# Fitting a nanobody to the charged helices of an SlmA-like domain

A protein surface crowded with charges is awkward to bind. Water already solvates it well, so a binder must repay each charge it buries with a salt bridge or hydrogen bond. This site, on a tetracycline repressor SlmA-like C-terminal domain-containing protein, is mostly helical and rich in glutamate and aspartate, with arginines mixed in.

The target sequence: MTTAAAELETEVRRLRIRIISLTTAQLDEAAPPAASRRAAIREALTEFSQVGSEARPVPELADQNLADQVVVLLEHGLRSARTLPEPDRENRIDTLTEAAVRLRRTLA

The starting nanobody: QVQLVESGGGMVQPGGSLRLSCAASGFTFDVSKMSWVRRAPGKGPEWVSTIRGKSGSTSYAESVEGRFTISRDNAKNTLYLQMNSLKPEDTALYYCAKVEFHRPNDKKTYWGQGTQVTVSS

All structures and binding changes here are computed, not measured in the lab. Residues are numbered sequentially along each chain, without an antibody numbering scheme. Each variant makes its replacements in the binding loops (CDRs) of the running best, initially the starting nanobody.

## R52Y and N105R

Taken together, R52Y and N105R appear to strongly disfavor predicted binding. In CDR2, Arg52 forms salt bridges with target Glu7, Glu90 and Asp94, while Asn105 in CDR3 only grazes the target. The variant cannot be placed reliably, but losing the charge that serves three carboxylates is a likely cause.

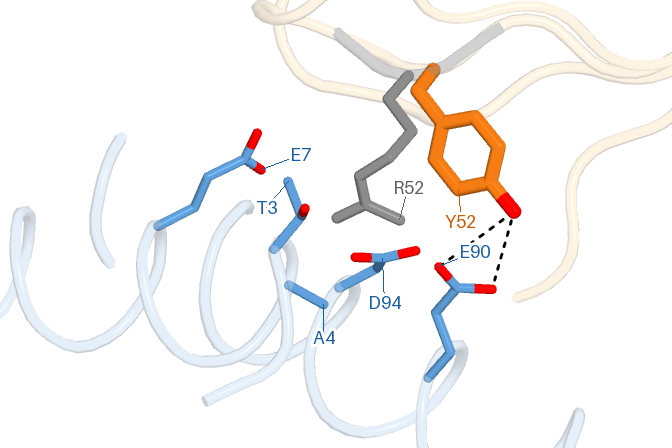
R52Y near target Glu7, Glu90 and Asp94, with the old side chain gray, the new one orange and target residues blue. Throughout, dashed lines are the polar contacts of just the one model drawn; the text goes by what most predictions agree on, which may be fewer bonds.

## V31L and K107N

V31L and K107N, applied to the starting design, yield a looser predicted binder. In CDR1, the larger leucine keeps target Val101 but trades Glu98 for Arg105. In CDR3, asparagine gives up Lys107's salt bridge to target Asp88. Binder Ser32 and Lys98 also release target Glu98, so lost polar contacts may explain the decline.

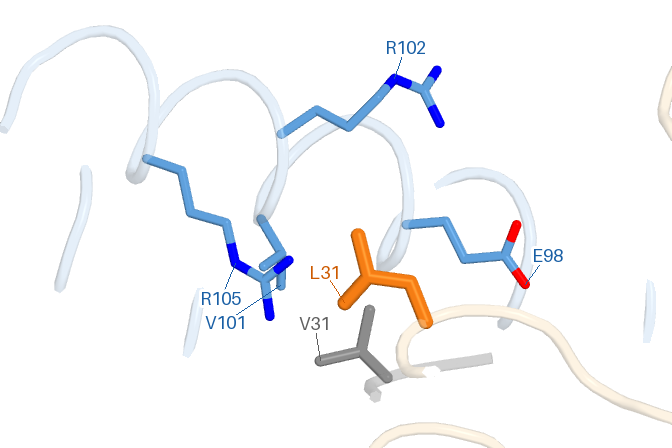
V31L beside target Glu98, Val101 and Arg105.

## K54L and R103S

K54L with R103S is a predicted gain for binding. Binder Lys54 pairs with target Glu11 but sits near target Arg14 and Arg104. Leucine rests against target Glu7 instead, plausibly shedding more repulsion than attraction. Binder position 103 stays peripheral, and both replacements carry forward.

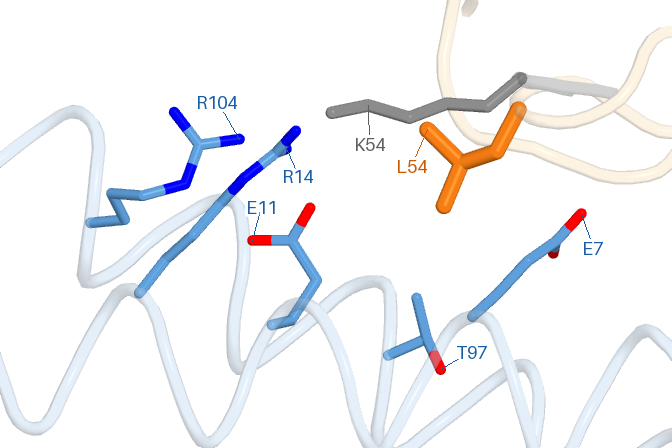
K54L among target Glu7, Glu11, Arg14 and Arg104.

## T28Q and S32Y

Under T28Q and S32Y, interaction with the target is expected to be disfavored. In CDR1, little Ser32 hydrogen-bonds to target Glu98, whereas tyrosine lies against it and bonds to target Arg102. Binder Lys33 and Lys98 each lose a salt bridge, suggesting that the ring disturbs its neighbors. Binder Gln28 makes little contact.

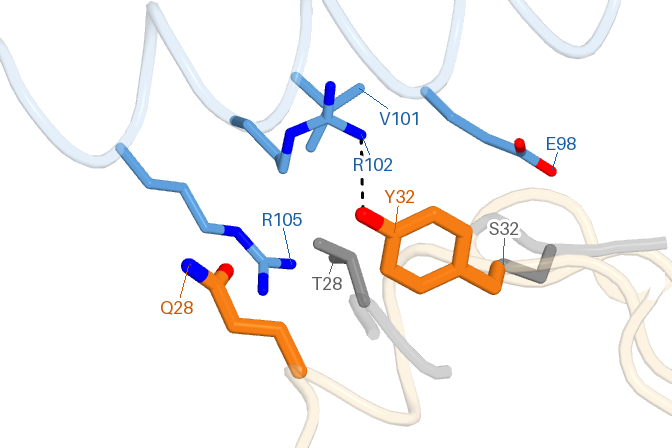
S32Y and T28Q near target Glu98, Arg102 and Arg105.

## L54R and F101Y

The change is L54R with F101Y, and the modelled hold on the target is looser. Binder Tyr101 keeps phenylalanine's contacts and adds a hydrogen bond to target Arg92. Binder Arg54 recovers the bridge to target Glu11 but puts positive charge back beside two target arginines, which may be the cost.

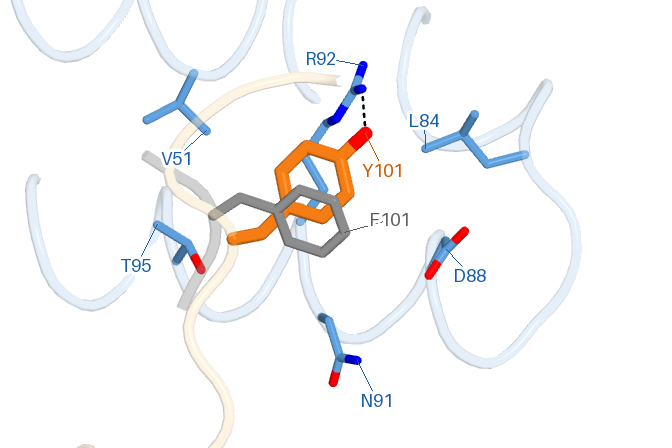
F101Y among target Asp88, Asn91, Arg92 and Thr95.

## D30F and S55G

Predicted binding under D30F and S55G is severely impaired. Phenylalanine cannot reproduce binder Asp30's salt bridge to target Arg105, and glycine lacks the hydroxyl that binder Ser55 offers target Glu7. Either loss could matter, and no dependable bound structure emerges to inspect.

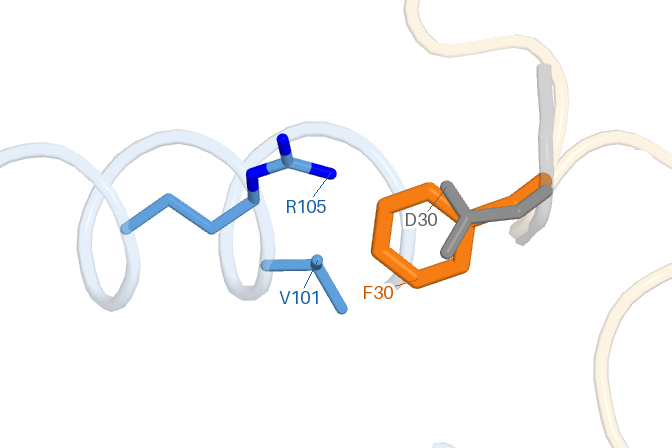
D30F beside target Val101 and Arg105.

## R52P, S103D and P104I

As a set, R52P, S103D and P104I appear to disfavor computed binding. Binder Ile104 gains a backbone hydrogen bond with target Gln50, which binder Asp103 merely brushes. Proline at 52, however, forfeits all three of arginine's salt bridges, probably outweighing that addition.

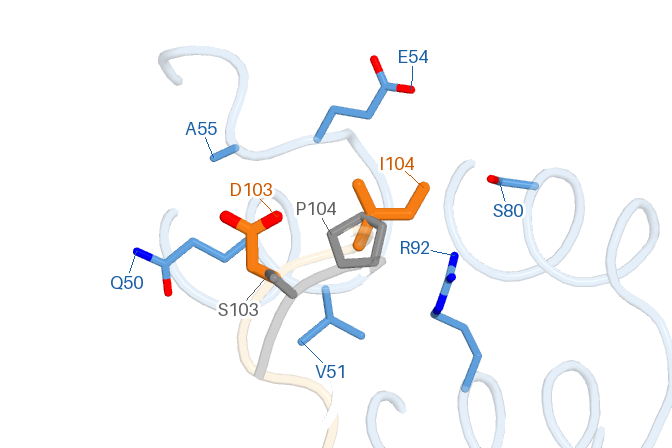
P104I and S103D near target Gln50, Glu54 and Arg92.

## S57T and H102L

Applying S57T and H102L yields a tighter predicted binder, and both carry forward. Binder position 57 has no lasting target contact before or after, and 102 only skims target Gln50 as leucine. The contacts do not explain this gain.

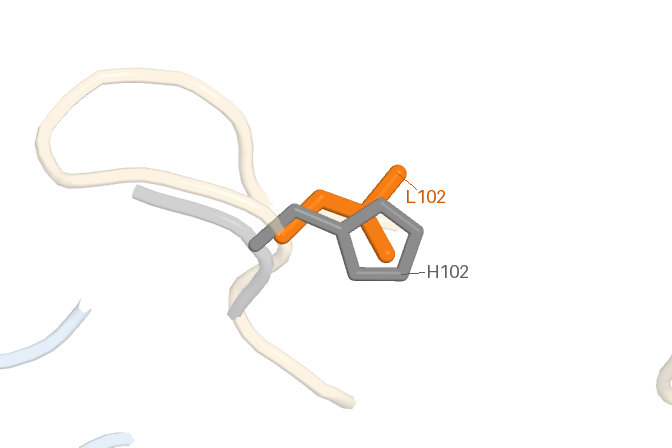
H102L, with no target residue close enough to draw.

## T28W, L54Y and S55Y

The trio T28W, L54Y and S55Y is a predicted loss for binding. Each ring finds a surface: Trp28 on target Arg102 and Arg105, Tyr54 on target Val101, and Tyr55 on target Glu7, Glu11 and Thr97. Yet binder Ser55's hydrogen bonds to target Glu7 disappear, as does binder Arg52's bridge to target Glu90. The extra packing seems poor compensation.

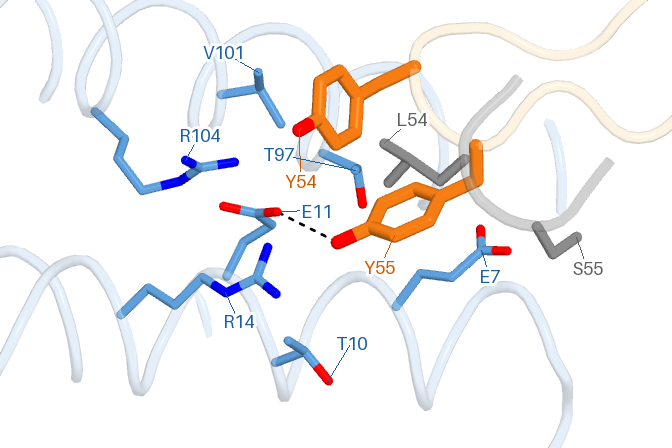
S55Y and L54Y near target Glu7, Glu11, Thr97 and Val101.

## L54I and P104K

With L54I and P104K, interaction is predicted to be favored. Isoleucine preserves the contact with target Glu7. In CDR3, Lys104 forms a salt bridge with target Glu54 and backbone hydrogen bonds with target Gln50 and Arg92. Unlike proline, lysine has a backbone NH to donate, which plausibly helps. Both join the running best.

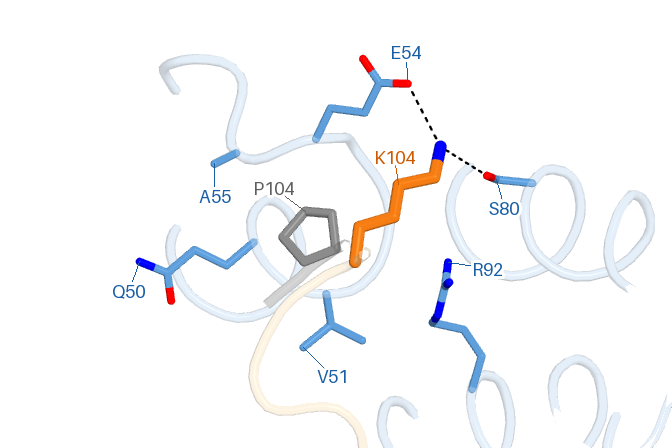
P104K beside target Gln50, Glu54 and Arg92.

## D30E and I54V

Make the replacements D30E and I54V, and the computed hold becomes far looser. Binder Glu30 still pairs with target Arg105, and binder Val54 still meets target Glu7. Side-chain length may matter, but the contacts leave so large a drop unexplained.

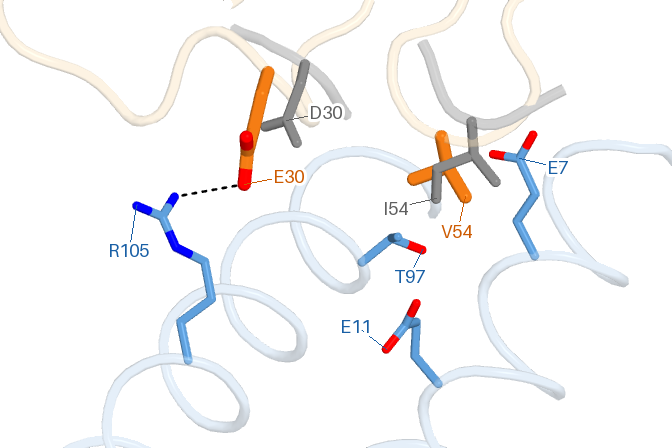
I54V and D30E with target Glu7, Glu11 and Arg105.

## K33V, R52N and K104L

Modelled binding under K33V, R52N and K104L is greatly impaired. Binder Lys33 and Arg52 both pair with target Glu90 and Asp94, and their neutral successors make no salt bridges. Binder Leu104 keeps the backbone bonds but loses the bridge to target Glu54. Leaving these acids without countercharges is the likely penalty.

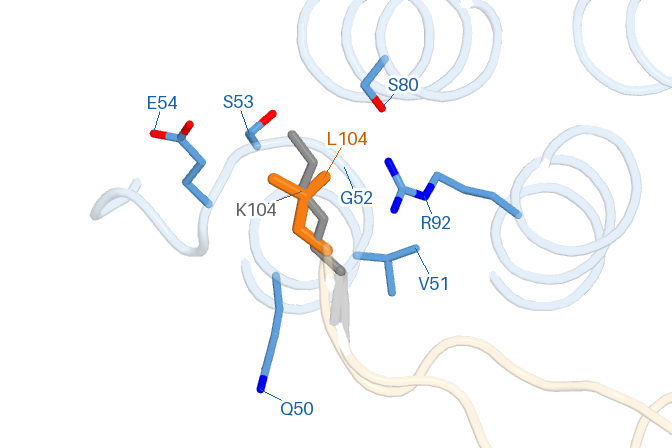
K104L near target Gln50, Gly52, Glu54 and Arg92.

## T28H, E100V and K104A

Together, T28H, E100V and K104A appear to favor predicted binding, and all three are kept. Binder His28 adds a hydrogen bond to target Arg105, while E100V removes a negative charge near target Glu98. Either could help. Binder Ala104 retains both backbone bonds, suggesting that lysine's salt bridge is dispensable in this combination.

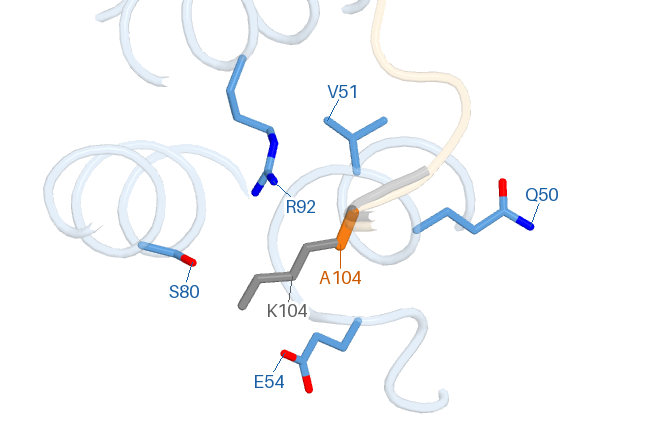
K104A beside target Gln50, Glu54 and Arg92.

## S55F and K107I

S55F and K107I, applied to the running best, yield a much looser predicted binder. Phenylalanine covers target Ala6 and Glu7 but loses serine's side-chain hydrogen bond, and isoleucine abandons the salt bridge to target Asp88. Hydrophobic bulk seems a weak substitute for these polar links.

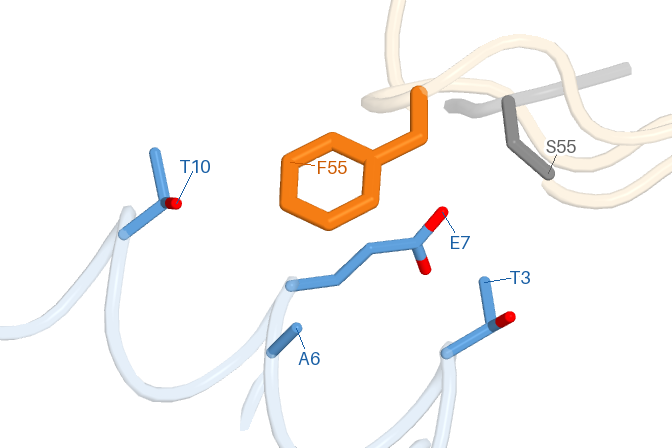
S55F near target Ala6, Glu7 and Thr10.

## R52Y and S55R

R52Y with S55R is a large predicted loss for binding, leaving no trustworthy bound arrangement. The original arginine and serine both engage target Glu7. A new arginine three positions along apparently cannot stand in for them, hinting that the placement of charge matters.

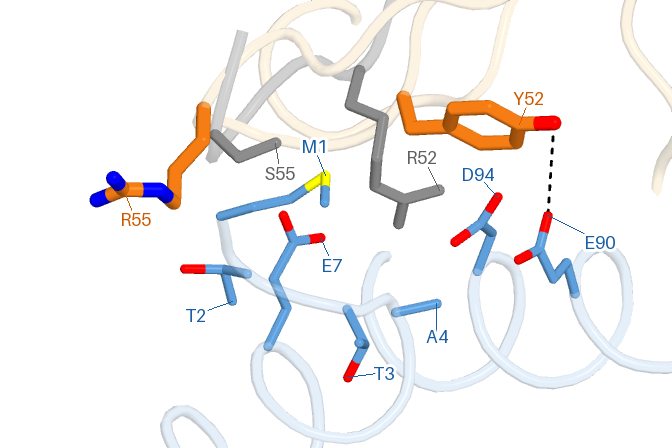
R52Y and S55R with target Glu7, Glu90 and Asp94.

## H28T, I54R and A104P

Under H28T, I54R and A104P, interaction is expected to be strongly disfavored. Threonine drops the hydrogen bond to target Arg105, and proline drops the backbone bond with target Gln50. Arginine reaches target Glu11 but again approaches target Arg14 and Arg104, while binder Ser55 loses its side-chain bond to target Glu7. These costs may add up.

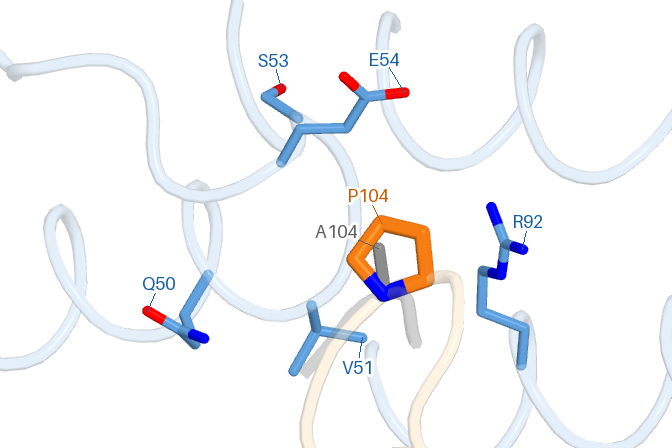
A104P beside target Gln50, Val51, Glu54 and Arg92.

## What this target wants

The overall best carries T28H, K54I, S57T, E100V, H102L, R103S and P104A. Its interface is confidently modelled, and its predicted binding is far better than the starting design's.

The final sequence: QVQLVESGGGMVQPGGSLRLSCAASGFHFDVSKMSWVRRAPGKGPEWVSTIRGISGTTSYAESVEGRFTISRDNAKNTLYLQMNSLKPEDTALYYCAKVVFLSANDKKTYWGQGTQVTVSS

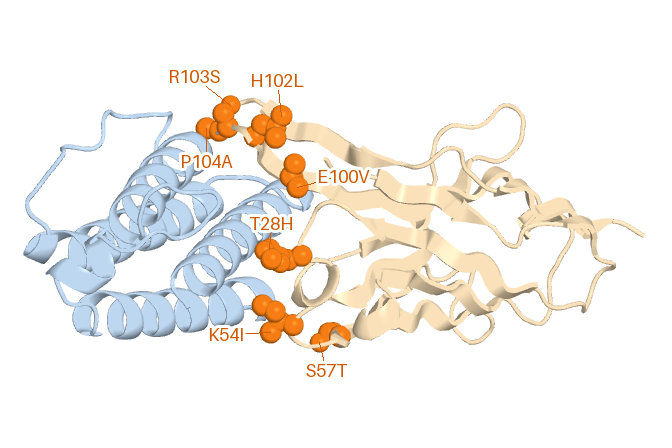
The final complex, with the target pale blue, the binder pale orange and side chains that differ from the start as orange spheres.

Because replacements always come in groups, each position's role is an inference. The predictions favor positive side chains facing the target's acids: binder Arg52 and Lys33 at target Glu90 and Asp94, Lys98 at target Glu98, and Lys107 at target Asp88. Binder Asp30 and His28 answer target Arg105, while small serines at 32 and 55 bond to target Glu98 and Glu7. Binder Val31, Val99 and Phe101 supply packing.

They also favor isoleucine or leucine at binder position 54, a neutral residue at 100, and a free backbone NH at 104. They discourage positive charge at 54, aromatic bulk in place of the two serines, and removal of Arg52 or Lys107. Even conservative replacements deserve caution, given the steep predicted cost of D30E with I54V.